Client: Which surface of the target does this nanobody cover? The target is a transcription regulator PadR N-terminal domain-containing protein.

Target sequence: MKRNRPLSSQAQDLLAILASAPNDWCYGYELMKATGIKSGTLYPVLMRLDERGLLESKWTPPDVEGKPPRHAYRLTDAGLKAAREVKASSPTLTSFKEQTA

Starting nanobody: QVQLVESVGGLVQPGDSLRLSCAASGPNVLIILMAWFRQVPGKEREFVSHINAVGKTKYADSVEGRFTISRDSAKRTVYLQMNTLAPEDTAAYYCAAGALGSGGDADDDDFDSWGQGTLVTVSS

Predicted structure:
């Protein structure tokens, strides 16, 4: 079985975003906007989460001819559990005024 | 789509500070990006600042160092703290928001909801 490495802060951010809308499919560009993670980092992190069974993906065809197809992502049940564990293991409650600002 | 309501702006003197707020109401969707824009009559609307869902910020060069964008822990209200105001900051200020799953693709605008605007006047 694949060994369980600690999740990076970027992976934790992605889990938190996806867990905020667990019934919705999220596109990579939305995840980039939400986290500020660039595509060259985002997609490898998503691939690693998929390899761990924490998310699922699907390809969606474009609804307008000429636009590229889009991959959408959603947490599995295991991914949702992992997101809750990340939130529960936070060492301190922190004011996010600057981070949320 | 969410509805955005800006606070009342104001008339201030050069060097003063003013804080704007913008509250989102409506459907329970994740707002992944919130922003401030401004428009001087007769000119195009210009970007001022934005903040994403994890708190990363961006500023237009003209306001960086003077303005601070923030959002509260609920992430449905955004603030703009405007310090060291100058007459060139006189404009209508607009709040904007982009929600998760609101449609479009990577080529579409980042923002699907806009406030009605609030006037800030810095006397000359």
């Amino acid at each position: 079985m694949k060994r369980n490495r600690p999740l990076s802060s970027q992976a934790q951010d992605l889990l938190a975003i996806l867990a905020s809308a667990p019934n919705d499919w999220c596109y990579g560009y939305e995840l980039m906007k939400a986290t500020g993670i660039k595509s060259g980092t985002l997609y490898p992190v998503l691939m690693r989460l998929d390899e761990r069974g924490l998310l699922e993906s699907k390809w969606t065809p474009p609804d307008v001819e000429g636009k590229p197809p889009r991959h959408a992502y959603r947490l599995t049940d295991a991914g949702l559990k992992a997101a809750r564990e990340v939130k529960a293991s936070s060492p301190t409650l922190t004011s996010f005024k600057e981070q949320t600002a | 789509q969410v509805q955005l309501v800006e606070s009342v702006g104001g008339l201030v003197q050069p060097g003063d500070s003013l804080r704007l707020s913008c509250a989102a109401s409506g459907p329970n969707v994740l707002i992944i990006l919130m922003a401030w824009f401004r428009q001087v009559p007769g000119k195009e609307r210009e970007f001022v600042s934005h903040i994403n869902a994890v708190g990363k910020t961006k500023y237009a060069d003209s306001v960086e160092g003077r303005f601070t964008i923030s959002r509260d822990s609920a992430k449905r209200t955004v603030y703009l703290q405007m310090n060291t105001l100058a007459p060139e900051d006189t404009a209508a200020y607009y709040c904007a928001a982009g929600a998760l799953g609101s449609g479009g693709d990577a080529d579409d605008d980042d923002f699907d909801s806009w406030g009605q605007g609030t006037l800030v006047t810095v006397s000359s």

Consultant: It covers a mostly helical patch, including target D13, I17, S20 and much of Y29 to T35. Numbering is sequential along each chain, not an antibody scheme. All structures and effects here come from comparing computed models, not from measurement.

Client: Call the best design so far the template. In the first step, how does N52S+G104Y compare with it in affinity?

Consultant: It is predicted to fall short. In the template, CDR2's N52 rests against target A34, and the backbone of CDR3's G104 hydrogen-bonds to target Y29. The variant has no reliable placement, and either edit could be responsible.

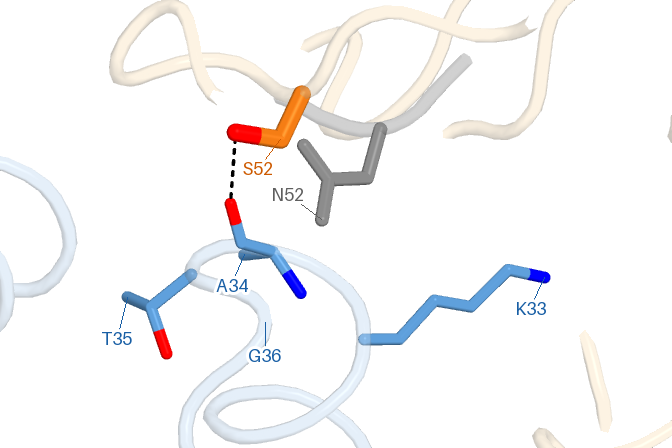
N52S beside target K33, A34, T35 and G36, with the old side chain gray, the new one orange and target residues blue. Dashes in these pictures mark polar contacts in a single prediction; the text follows the consensus of the predictions, so the two can differ.

Client: Is T57S a gain or a loss for binding?

Consultant: Seemingly a wash in the prediction, so the template stays. The binder shifts, but neither threonine nor serine at this CDR2 position keeps contact with the target.

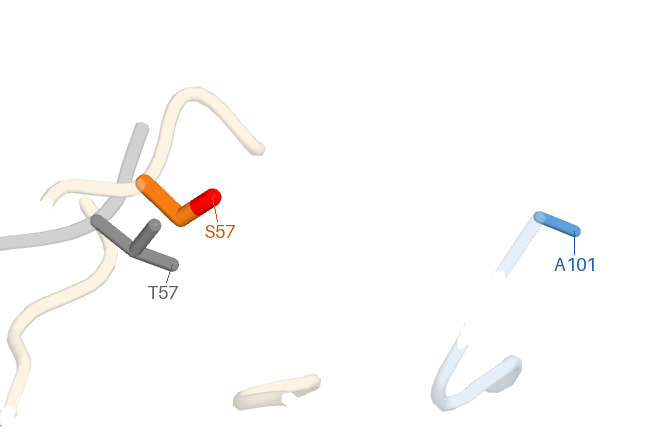
T57S, shown with target A101.

Client: What is the expected effect of G55N+D105G+D110R?

Consultant: Essentially none, so the template stands. Binder position 55 makes no lasting contact either way. CDR3's D105 and D110 give up salt bridges to target K67 and K33 as the binder shifts, which suggests those charge pairs are dispensable.

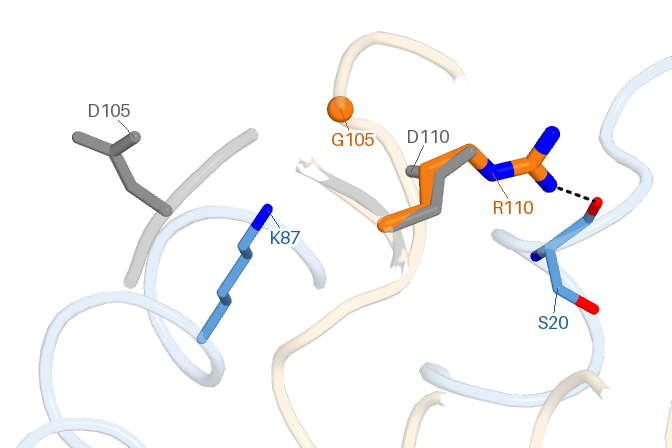
D105G+D110R with target S20 and K87, the old binder laid onto the new pose.

Client: Where does G98A land relative to the template?

Consultant: Above it in predicted binding, and it becomes the template. Neither residue at this CDR3 position steadily touches the target, but the binder shifts and its L33 now meets target K33. Alanine is less flexible than glycine, so it may help shape the loop.

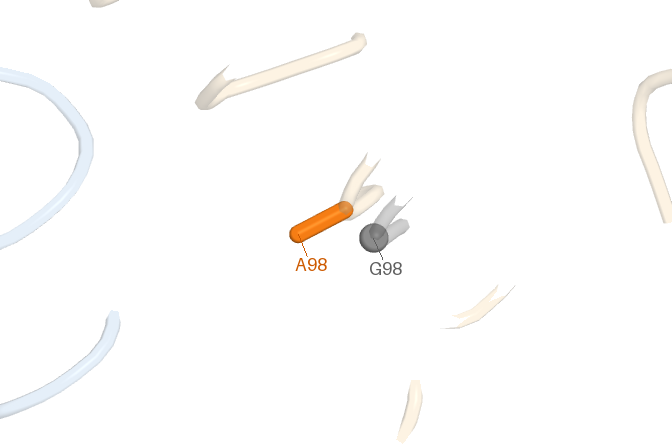
G98A, with no target residue close enough to draw.

Client: Is L30I predicted to strengthen or weaken binding?

Consultant: To weaken it. CDR1's L30 lies against target I17 and S20, whereas isoleucine only grazes S20. Branching nearer the backbone probably costs it leucine's reach.

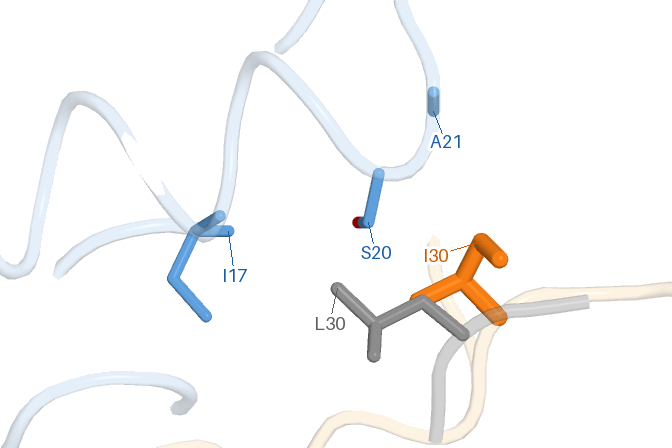
L30I beside target I17, S20 and A21.

Client: How does N52I+V54L+G101K compare with the template?

Consultant: Its predicted affinity falls far short, with no dependable pose. In the template, binder N52 and V54 hydrogen-bond to the backbone of target K33 and A34 respectively, and binder G101's backbone bonds to target E30. This step alters all three sites, so the blame cannot be divided.

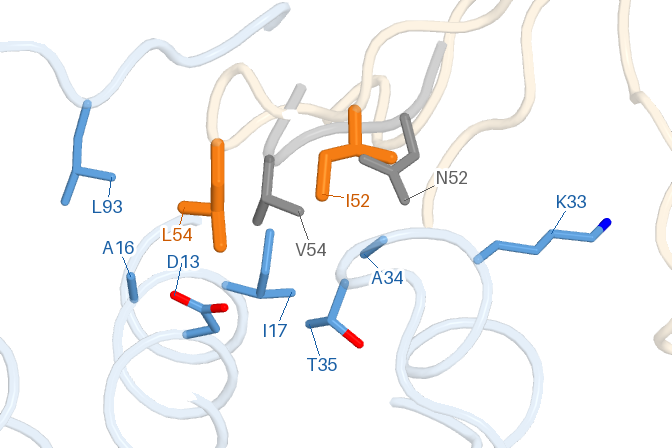
N52I+V54L near target D13, I17, K33, A34 and T35.

Client: Is I32F+G103F+D110S a gain or a loss?

Consultant: A predicted loss, in a different pose. CDR1's I32 sits against target E30, K33 and A34, while phenylalanine meets target A16 instead. Binder position 103 loses its faint contacts, and 110 trades a backbone hydrogen bond to target K33 for a brush with K87. The rings may be too bulky for the original fit, though no edit is isolated.

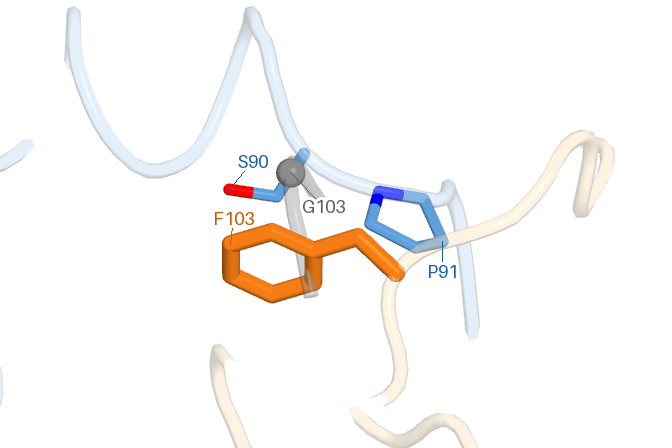
G103F with target S90 and P91, the old binder laid onto the new pose.

Client: What effect is expected from V54N?

Consultant: It is expected to diminish binding greatly. Binder V54 nestles among target D13, I17 and T35, its backbone bonded to that of target A34. With asparagine, no convincing pose emerges. A polar amide probably suits the greasy side chain of I17 poorly, and is costly to strip of water.

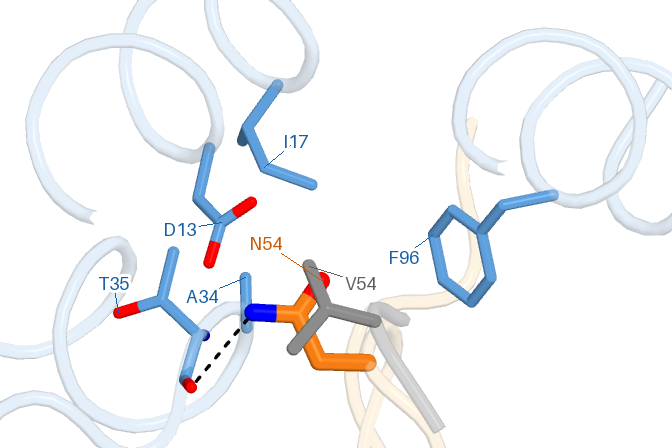
V54N among target D13, I17, A34 and T35.

Client: Where does L30F+L33N land?

Consultant: Below the template, as modelled. These CDR1 leucines supply packing, L30 against target I17 and S20, and L33 against target K33. The variant cannot be placed reliably; added bulk, added polarity or both could be the cause.

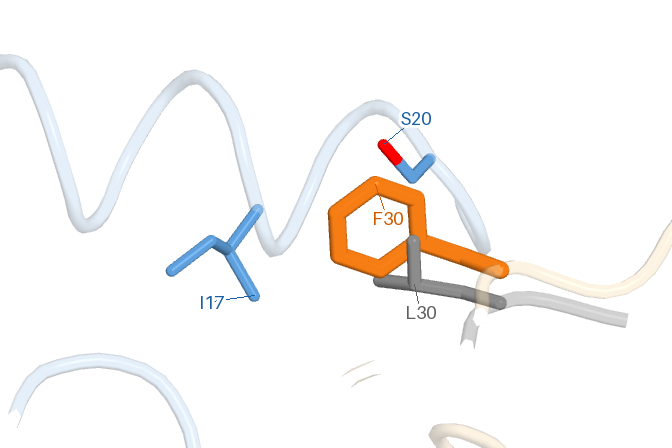
L30F beside target I17 and S20.

Client: Is G101K alone predicted to strengthen or weaken binding?

Consultant: To weaken it. Binder G101 hydrogen-bonds through its backbone to target E30. Lysine might seem a natural partner for that acid, yet it leaves the pose uncertain. The loop may need glycine's small size or backbone freedom here.

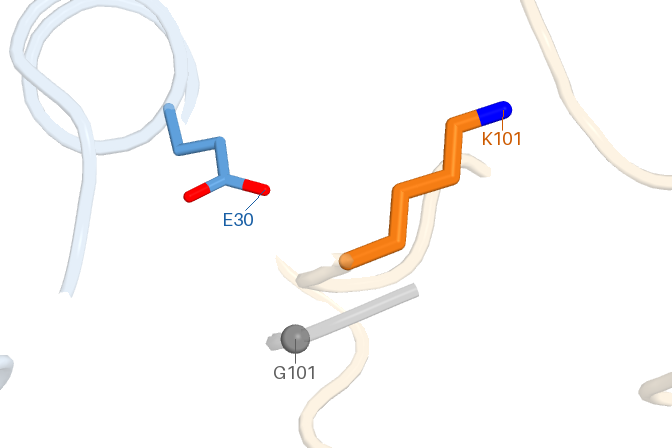
G101K beside target E30.

Client: How does I32L+D105G compare in affinity?

Consultant: It is predicted to outperform the template, and replaces it. Binder L32 keeps target E30 and A34 but leaves K33. Binder D105 only skims target Y29 and K67, whereas G105 makes a backbone hydrogen bond to target K33. The pose shifts, and binder L100 gains target D24. Either edit could drive the improvement.

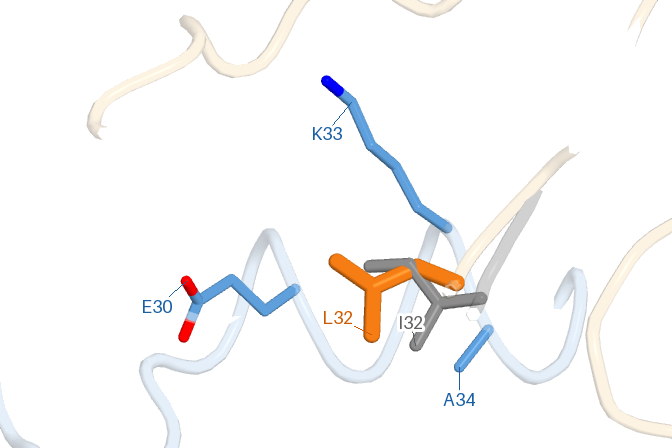
I32L beside target E30, K33 and A34.

Client: Is L32A+G101T+S102V a gain or a loss?

Consultant: A large predicted loss, without a trustworthy pose. Alanine shortens the binder side chain covering target E30 and A34, threonine replaces the glycine bonded to E30, and valine replaces a serine that just brushes it. Disturbing so much around one target residue may explain the result.

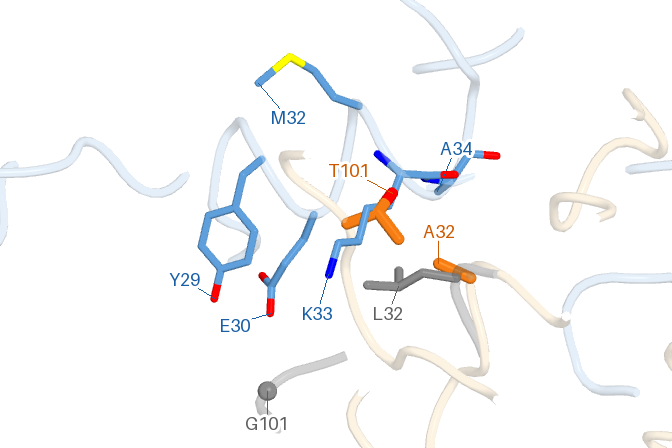
L32A+G101T laid onto the template's pose, near target Y29, E30, K33 and A34.

Client: What should I expect from A98S?

Consultant: Sharply diminished binding is expected. Binder A98 has only a glancing contact with target K33, which hardly explains why serine leaves no settled pose. Perhaps the hydroxyl upsets packing at the base of CDR3, where a plain methyl fares better than glycine too.

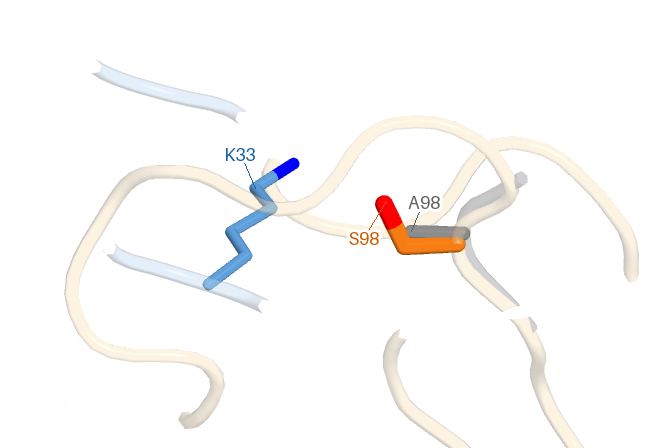
A98S laid onto the template's pose, with target K33.

Client: Where does G103E land?

Consultant: Far below the template in predicted binding. Binder G103 scarcely meets target Y29, yet glutamate leaves no credible placement. That contact explains little; CDR3 may need glycine's flexibility, or may not tolerate another negative charge.

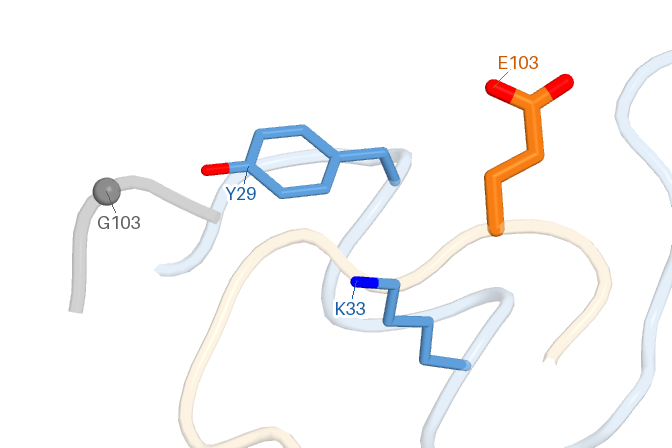
G103E laid onto the template's pose, with target Y29 and K33.

Client: Is L32I+V54L predicted to strengthen or weaken binding?

Consultant: To weaken it. Restoring binder I32 regains target K33. Binder L54 still lies against target D13, I17 and T35, but loses the backbone hydrogen bond with A34. The longer side chain may hold CDR2 away, although this step does not separate the edits.

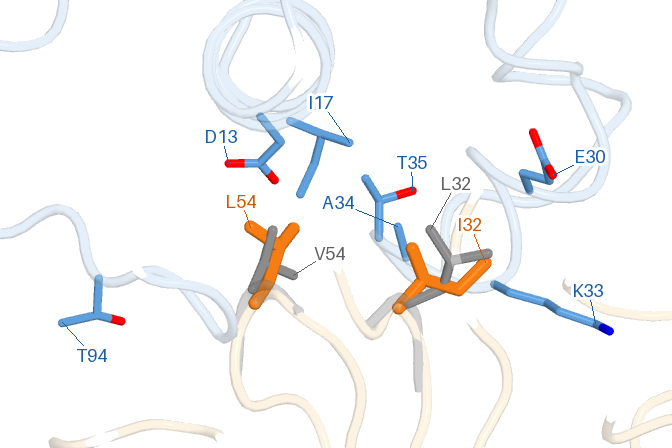
L32I+V54L with target D13, I17, E30, K33, A34 and T35.

Client: How does N52G+G101M compare with the template?

Consultant: It falls far short in computed affinity, and its placement is uncertain. Binder N52 touches target A34 and T35 and hydrogen-bonds to T35's backbone; glycine has no side chain for that. Methionine also replaces the binder glycine bonded to target E30, so both edits are suspects.

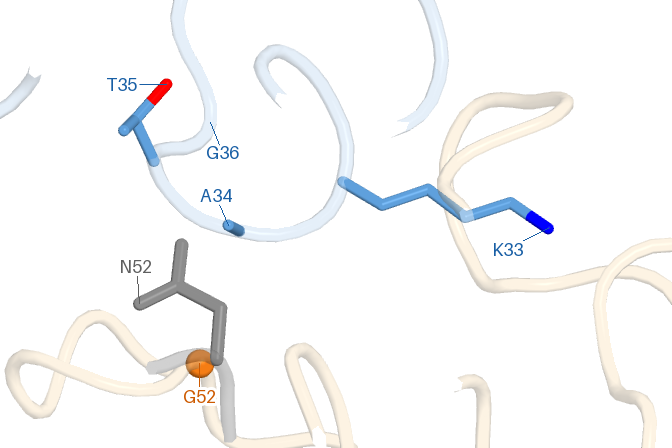
N52G laid onto the template's pose, with target K33, A34, T35 and G36.

Client: Is L33I+N52Y+G105A a gain or a loss?

Consultant: A predicted gain, and it becomes the template. Binder Y52 gives up asparagine's hydrogen bond but spreads across target K33, A34, T35 and G36. Binder I33, like leucine, only grazes target K33, while binder L32 now rests against it. Backbone hydrogen bonds from binder 105 to target K33 and binder G104 to target Y29 disappear. The ring's broad contact plausibly outweighs those losses, but N52Y is not tested alone.

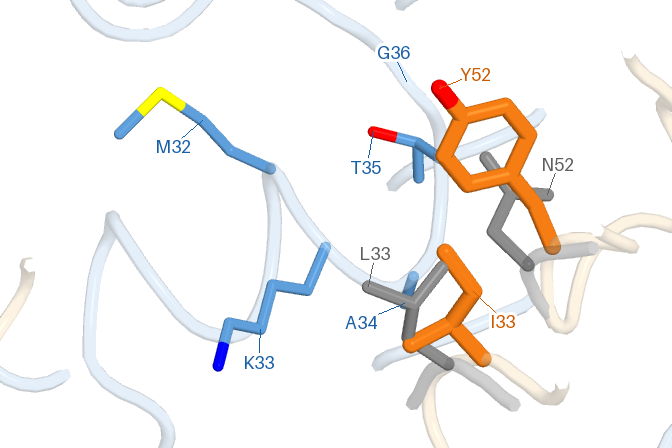
L33I+N52Y beside target M32, K33, A34, T35 and G36.

Client: Which design is best overall?

Consultant: The one carrying I32L+L33I+N52Y+G98A+G105A. It is predicted to bind far better than the start, with a confidently modelled interface.

Its sequence: QVQLVESVGGLVQPGDSLRLSCAASGPNVLILIMAWFRQVPGKEREFVSHIYAVGKTKYADSVEGRFTISRDSAKRTVYLQMNTLAPEDTAAYYCAAAALGSGGAADDDDFDSWGQGTLVTVSS

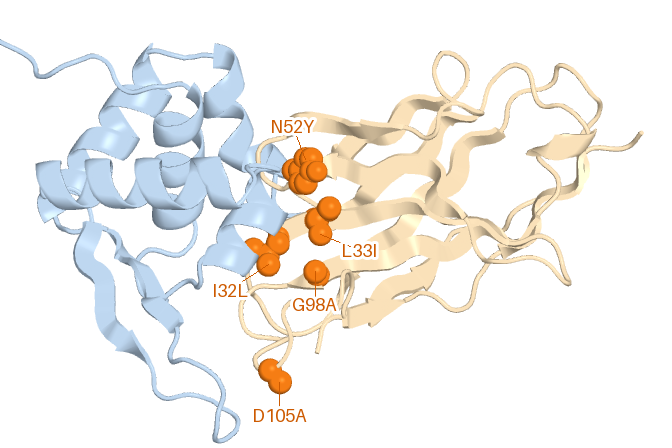
The whole final complex, target pale blue and binder pale orange, with side chains that differ from the start as orange spheres.

Client: What does this target want from a binder?

Consultant: The predictions favor close packing and backbone hydrogen bonds around target E30 to G36. In CDR2, that means compact, nonpolar V54 against target D13, I17 and T35, backbone bonds from binder A53 and V54 to target A34, and probably a broad aromatic at 52. Binder K56 adds a salt bridge to target D13, though no step tests it.

Binder leucines supply further packing: L30 on target S20, L32 on E30, K33 and A34, and L100 on D24, C26 and E30. Elsewhere in CDR3, the predictions favor small residues: alanine at 98 and glycine at 101 and 103.

On the binder, they argue against asparagine at 54, isoleucine at 30, serine at 98, lysine at 101 and glutamate at 103. Phenylalanine at 30, 32 or 103 is also suspect, though only from combined edits. The starting CDR3 salt bridges appear expendable, so the predictions favor preserving loop shape and snug contact over pairing charges there.